Interviewer: A tyrosine near the end of the target chain stands out on a helical face of leucines and glutamates. The target is a DUF2007 domain-containing protein from Bacillota, and the binder is a nanobody.

Target sequence: MELVHIQSGGKLDISLLKGILEENGIKTIVKSNHGQGFVIRAGNLFEEYHLFVQAENEVSAKELASLYSK

Starting nanobody: QVQLVESGGGLVQAGDSLRLSCAASGLTFSSYMTGWFRQAPGREREFVASIGRSGGSTYGTDSVKGRFAISRDNAKNTMYLQMNSLKPEDTAVYYCAAFRLRRGGTLLVYWGQGTQVTVSS

Structure prediction before any mutation:
Amino acid sequence: MELVHIQSGGKLDISLLKGILEENGIKTIVKSNHGQGFVIRAGNLFEEYHLFVQAENEVSAKELASLYSK
Amino acid sequence: QVQLVESGGGLVQAGDSLRLSCAASGLTFSSYMTGWFRQAPGREREFVASIGRSGGSTYGTDSVKGRFAISRDNAKNTMYLQMNSLKPEDTAVYYCAAFRLRRGGTLLVYWGQGTQVTVSS
């Protein structure tokens, strides 16, 4: 089973995308950098989350992600 | 022919409420995920809230959580957005959308024409 990275971001943004993808029948795997370090943005520390899908769902996941992202 | 028609927009004061409606014809809402998007002048269209096909699962952005509530009535082919505690930054044209994945993975999206919401301070 090959996993493909779709999007990274904060907990709330990735949770939203995960919910949307799974509502449309796309299984997701979310991993965090928790315990591995933090991402610094505008001088603040943030946990970063990474969303993956199986390779056969890459096109569909990217289409849905683009609808919800700017 | 598919048609989504928004209504319920208008000019209100900060702190007021509005309820938007989206009536669909030419498609059956129960087969689609639906949602609200908005676009302010000079800005890109952004996601506001969406609701699953059965109406049980809802999703919304942080900026509207706790203030806006999305719902749908599949028997009436209608979706609603209850907007409470409106702020000037909520000023935008609000669009209804219905969408699903087609076989082959491409996204099928239908858009309404939009309804203007203007919130003065």

How do they meet?

Designer: Every structure here is predicted, and each mutation's effect is inferred from the modelled interface, not measured. Numbering runs sequentially along each chain, with no antibody scheme. The binder's F47, S50 and F99 gather around that tyrosine, Y68. CDR2 lies over the target's L16, I20 and E23, while CDR3 covers its S60, E63, L64 and L67.

Interviewer: Take the binder mutation V109→R, in CDR3. What happens?

Designer: It ranks worse than the starting design. The valine has no lasting contact with the target, yet with arginine the binder cannot be placed reliably. The contacts don't explain why.

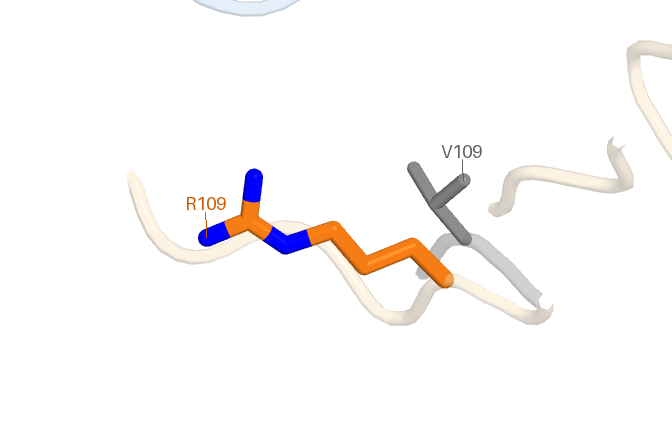
V109→R is overlaid on the earlier pose, with the old side chain gray and the new one orange; target residues, blue in other close-ups, are too distant to appear. Throughout, dashed lines are the polar contacts of just the one model drawn; a bond that most other predictions lack is treated as absent in the text.

Interviewer: And G55→D, in CDR2?

Designer: That underperforms in silico. The glycine makes no consistent contact, and the variant's position is uncertain. Aspartate might restrict the loop or repel the target's nearby E23.

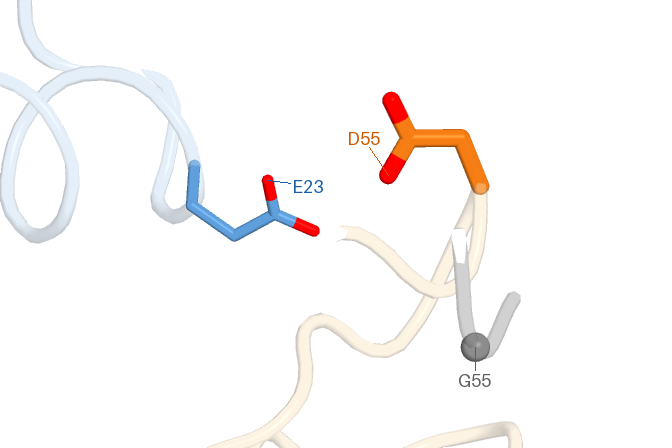
G55→D is overlaid on the earlier pose near target E23.

Interviewer: What about S50→Q, in the same loop?

Designer: It ranks worse. Serine rests against target Y68 and hydrogen-bonds to it, whereas glutamine yields no dependable arrangement. The longer side chain probably crowds the tyrosine.

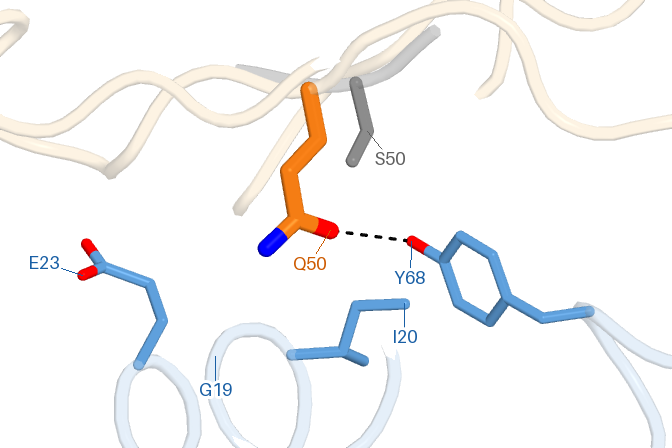
S50→Q is shown with target G19, I20, E23 and Y68.

Interviewer: How does S57→T fare, also in CDR2?

Designer: Threonine ranks worse. Serine only grazes target E23, and the variant has no clear placement. A branched side chain may suit the loop poorly, but so faint a contact explains little.

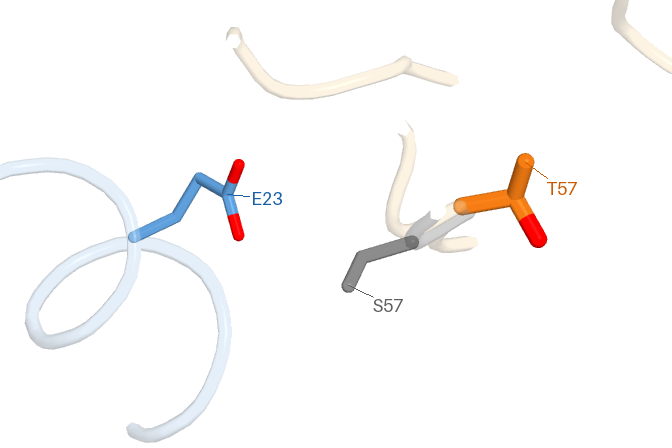
S57→T is superimposed on the earlier pose beside target E23.

Interviewer: Over in CDR3, what does T106→Y do?

Designer: The variant underperforms in silico. Threonine just brushes target E63, and with tyrosine the predicted complex becomes uncertain. A large ring may be hard to accommodate at this edge.

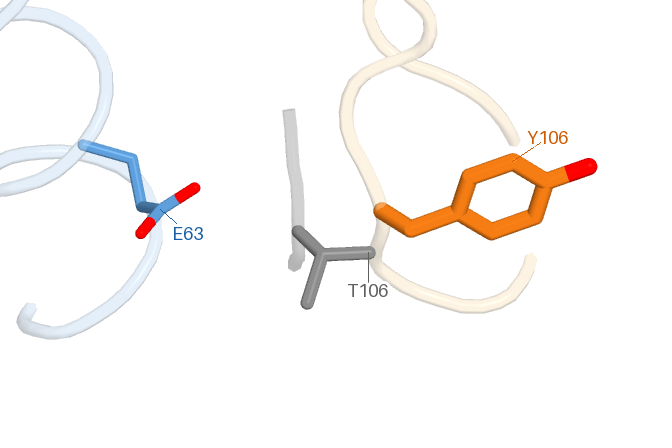
T106→Y is overlaid on the earlier pose beside target E63.

Interviewer: And next door, L107→Y?

Designer: It ranks far worse. Leucine nestles against the target's E63, L64 and L67, with its backbone hydrogen-bonded to E63. Tyrosine leaves no trustworthy fit, which suggests its ring and hydroxyl are too bulky or polar for this patch.

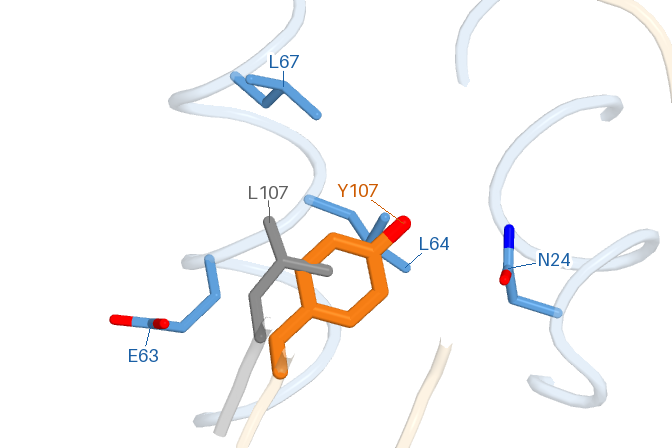
L107→Y is overlaid on the earlier pose among target N24, E63, L64 and L67.

Interviewer: What about L107→M?

Designer: Methionine ranks worse, though less severely than tyrosine. Leucine's contacts again give way to an uncertain placement. Since methionine is also nonpolar, the compact, branched shape of leucine seems to matter too.

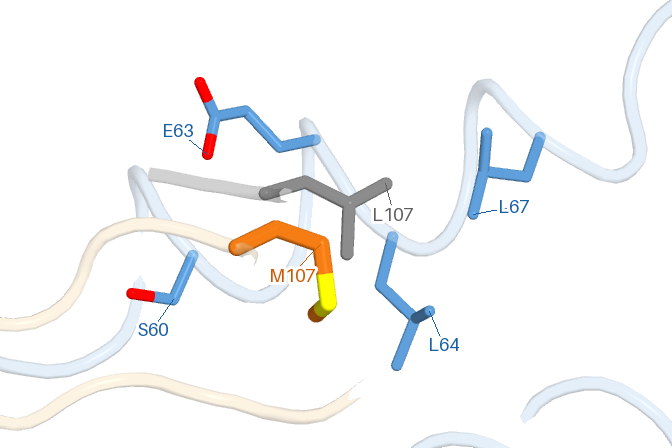
L107→M is shown with target S60, E63, L64 and L67.

Interviewer: Back in CDR2, how does Y59→K compare?

Designer: It underperforms in silico. The tyrosine lies across the target's L16, G19, I20 and E23, hydrogen-bonding to E23 and the backbone of G19. No convincing complex emerges with lysine. It could in principle pair with E23, but probably cannot replace a flat ring covering the space that glycine leaves on a helix.

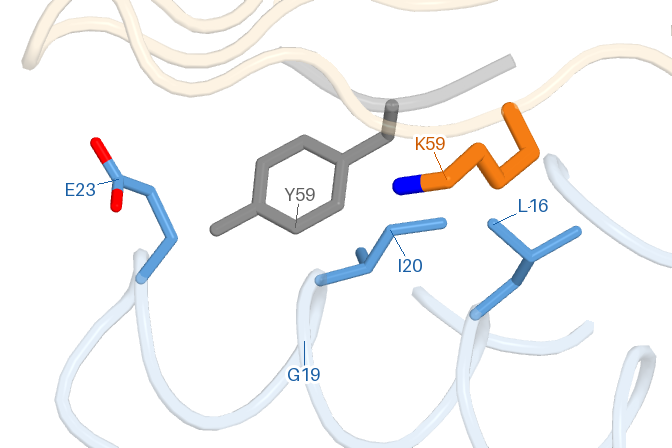
Y59→K is shown against target L16, G19, I20 and E23.

Interviewer: And L107→E, in CDR3?

Designer: That ranks far worse, with no reliable placement. Where leucine meets the target's L64 and L67, glutamate would put a charge against nonpolar surface, beside the like charge of E63. Both effects are plausibly unfavorable.

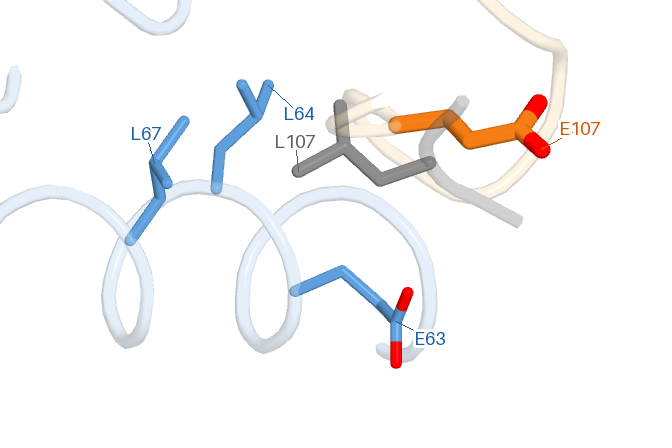
L107→E is superimposed on the earlier pose with target E63, L64 and L67.

Interviewer: What comes of T106→A, in that loop?

Designer: The ranking is about unchanged. Alanine skims target E63 as threonine does, and elsewhere the binder's R53 gains a hydrogen bond to target N24. This position apparently tolerates shrinking better than growing a ring. The starting sequence remains the working design.

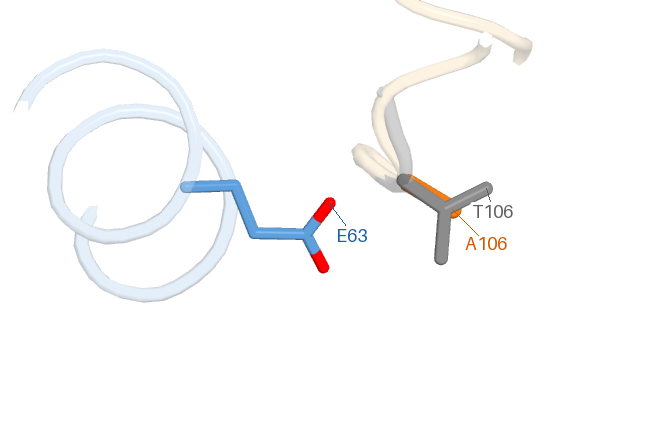
T106→A is shown beside target E63.

Interviewer: In CDR1, what about M33→Y?

Designer: It ranks worse. Methionine leans on target E23, while the tyrosine variant cannot be positioned with confidence. A rigid ring may not fit where a flexible chain does.

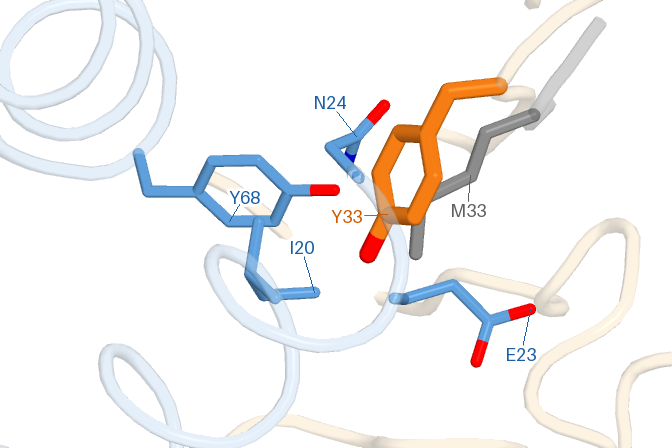
M33→Y is overlaid on the earlier pose with target I20, E23, N24 and Y68.

Interviewer: How about G105→Q, in CDR3?

Designer: It ranks about level with the working design and is not kept. Glutamine preserves glycine's backbone hydrogen bond to target S60 and adds side-chain bonds to the target's N57 and S60. The binder's M33 also reaches target I20. Hydrogen bonds at an edge often just replace bonds to water, which may be why these bring no gain.

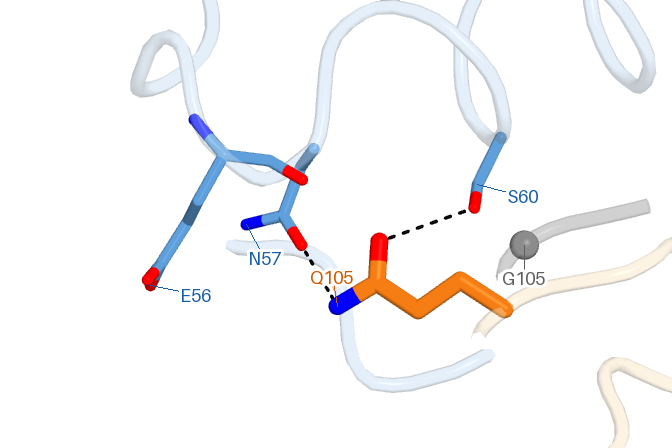
G105→Q is shown with target E56, N57 and S60.

Interviewer: And L101→I, in the same loop?

Designer: It outperforms the starting sequence in silico and becomes the working design. Leucine touches the target's I26, S60 and L64, and isoleucine retains the latter two. Meanwhile, the backbone of binder R53 gains a hydrogen bond to target E23, and binder G105 bonds to target S60 backbone to backbone. Branching closer to the main chain may seat the loop better while keeping the contact nonpolar.

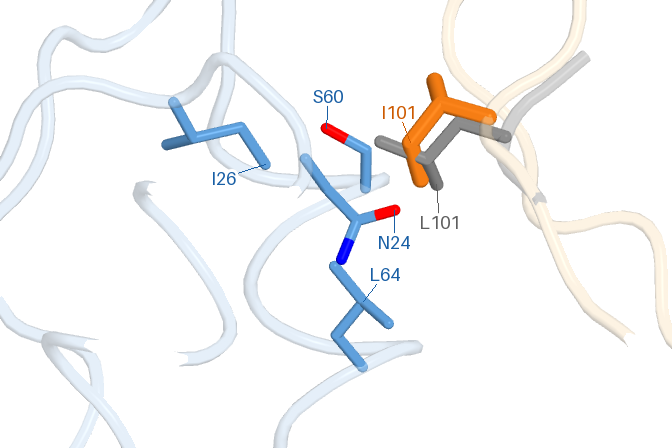
L101→I is shown with target N24, I26, S60 and L64.

Interviewer: On that background, what does F99→H do in CDR3?

Designer: It ranks far better, and joins I101 in the working design. Phenylalanine sits against the target's L64, L67 and Y68. Histidine gives up L64, keeps the others and adds a hydrogen bond to Y68. The binder's framework F37 now meets Y68 too, while its R53 loses a bond to the backbone of target E23. The likely advantage is a smaller ring that offers the tyrosine both packing and a polar partner.

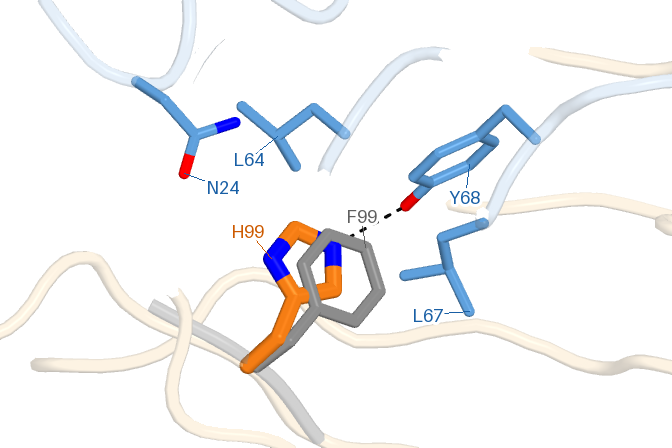
F99→H is shown with target N24, L64, L67 and Y68.

Interviewer: How does S57→T in CDR2 behave in this working design?

Designer: Here it ranks far worse. Serine's faint touch on target E23 disappears. Binder S50 stops packing against target Y68, and binder Y59 loses both target L16 and its bond to the G19 backbone. New contacts form from the binder's R45, T58 and I101 to the target's L67, I20 and N24, respectively. This looks like a shift of the interface in which the gains fail to offset the losses.

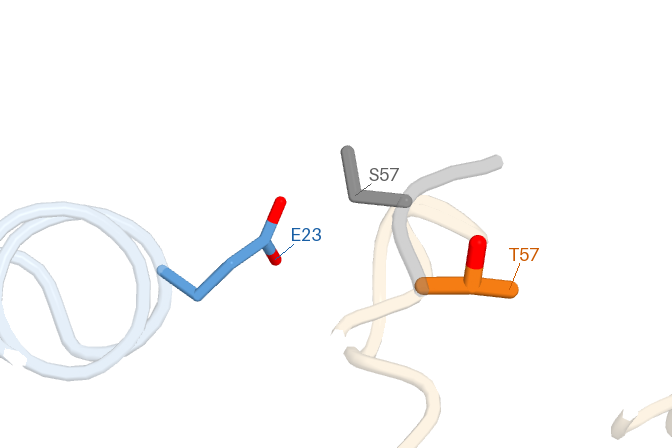
S57→T is shown near target E23.

Interviewer: What about L107→H, in CDR3?

Designer: It underperforms by a wide margin in silico. Leucine's fit against the target's E63, L64 and L67 has no dependable counterpart in the variant. The polar ring that suits position 99 seems mismatched to this leucine patch.

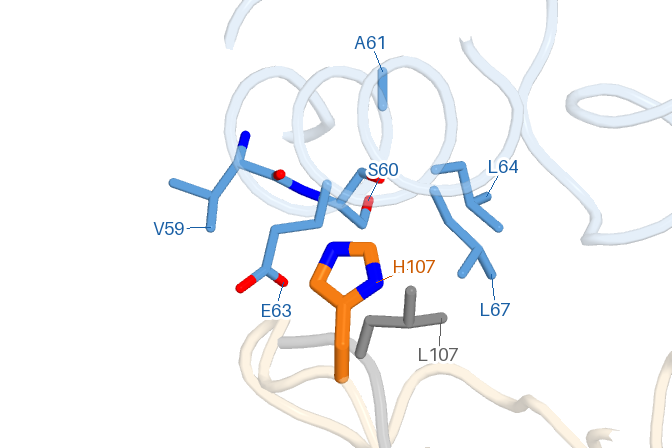
L107→H is overlaid on the earlier pose with target residues including S60, E63, L64 and L67.

Interviewer: And R103→S, also in CDR3?

Designer: The ranking hardly moves, so arginine stays. Neither side chain holds a steady contact with the target, suggesting that this charge contributes little.

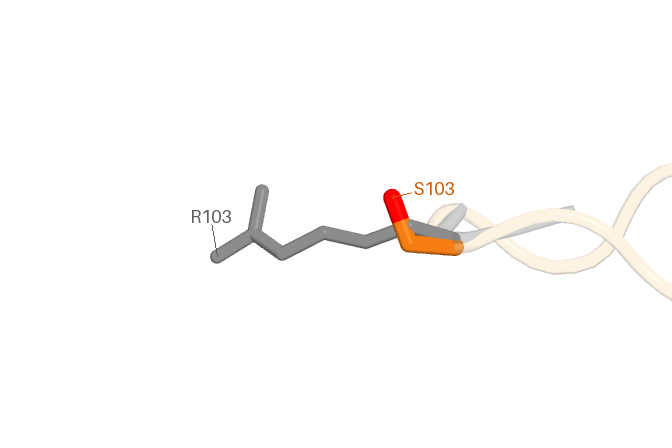
R103→S is shown with no target residue near enough to draw.

Interviewer: What happens with L107→P?

Designer: Proline ranks far worse and leaves the complex unresolved. It lacks leucine's reach toward the target's L64 and L67, and has no backbone NH to donate to E63. Either could be responsible, as could its constraint on the loop.

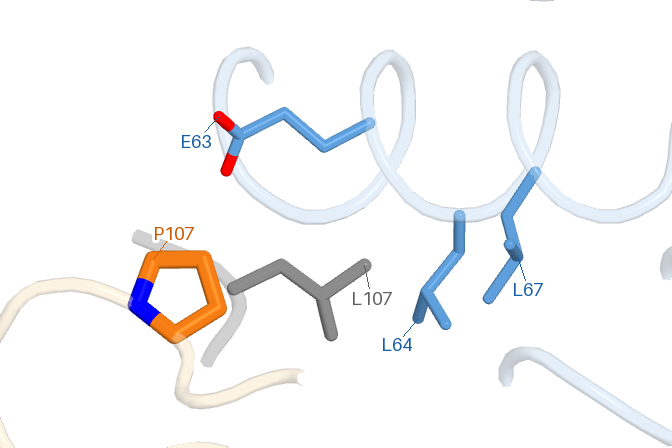
L107→P is superimposed on the earlier pose with target E63, L64 and L67.

Interviewer: And G104→S, in the same loop?

Designer: It ranks about the same and is not carried forward. Neither residue engages the target consistently. Binder M33 loses its contact with target I20, apparently at little cost.

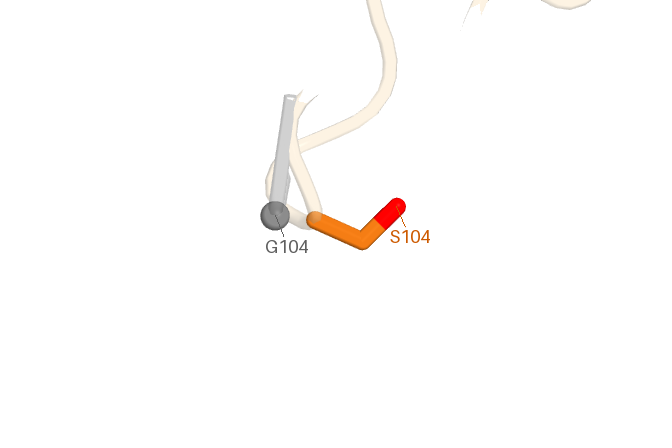
G104→S is shown with no target residue within drawing distance.

Interviewer: Which design comes out best overall?

Designer: The one carrying L101→I and F99→H. It ranks far better than the start, although confidence in its predicted interface is only moderate.

Its sequence is: QVQLVESGGGLVQAGDSLRLSCAASGLTFSSYMTGWFRQAPGREREFVASIGRSGGSTYGTDSVKGRFAISRDNAKNTMYLQMNSLKPEDTAVYYCAAHRIRRGGTLLVYWGQGTQVTVSS

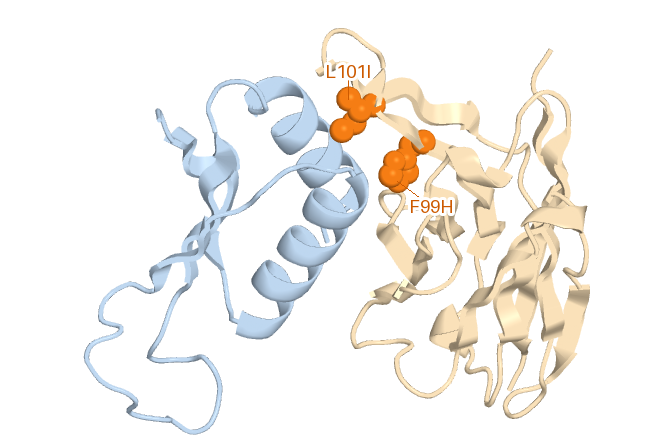
The whole final complex shows the target in pale blue and the binder in pale orange, with the changed side chains H99 and I101 as orange spheres.

Interviewer: So what does this target want from a binder?

Designer: The predictions favor close nonpolar packing on the target's leucines, with a hydrogen-bonding partner for its Y68. On the binder, that means histidine at 99 and a small serine at 50 beside that tyrosine, with the framework aromatics F37, F47 and W111 covering the target's L16, L67 and Y68 between them. In CDR3 they also favor isoleucine at 101, leucine at 107, and backbone hydrogen bonds from 105 and 107 to the target's S60 and E63. Against the helix bearing target I20 and E23, they favor tyrosine at binder position 59 and flexible methionine at 33.

Binder positions 103 to 106 accept some substitutions without improving. The predictions disfavor extra bulk at 33, 50, 57 and 106, the charges tried at 55, 59 and 109, and especially an aromatic ring, an acid or proline in place of L107.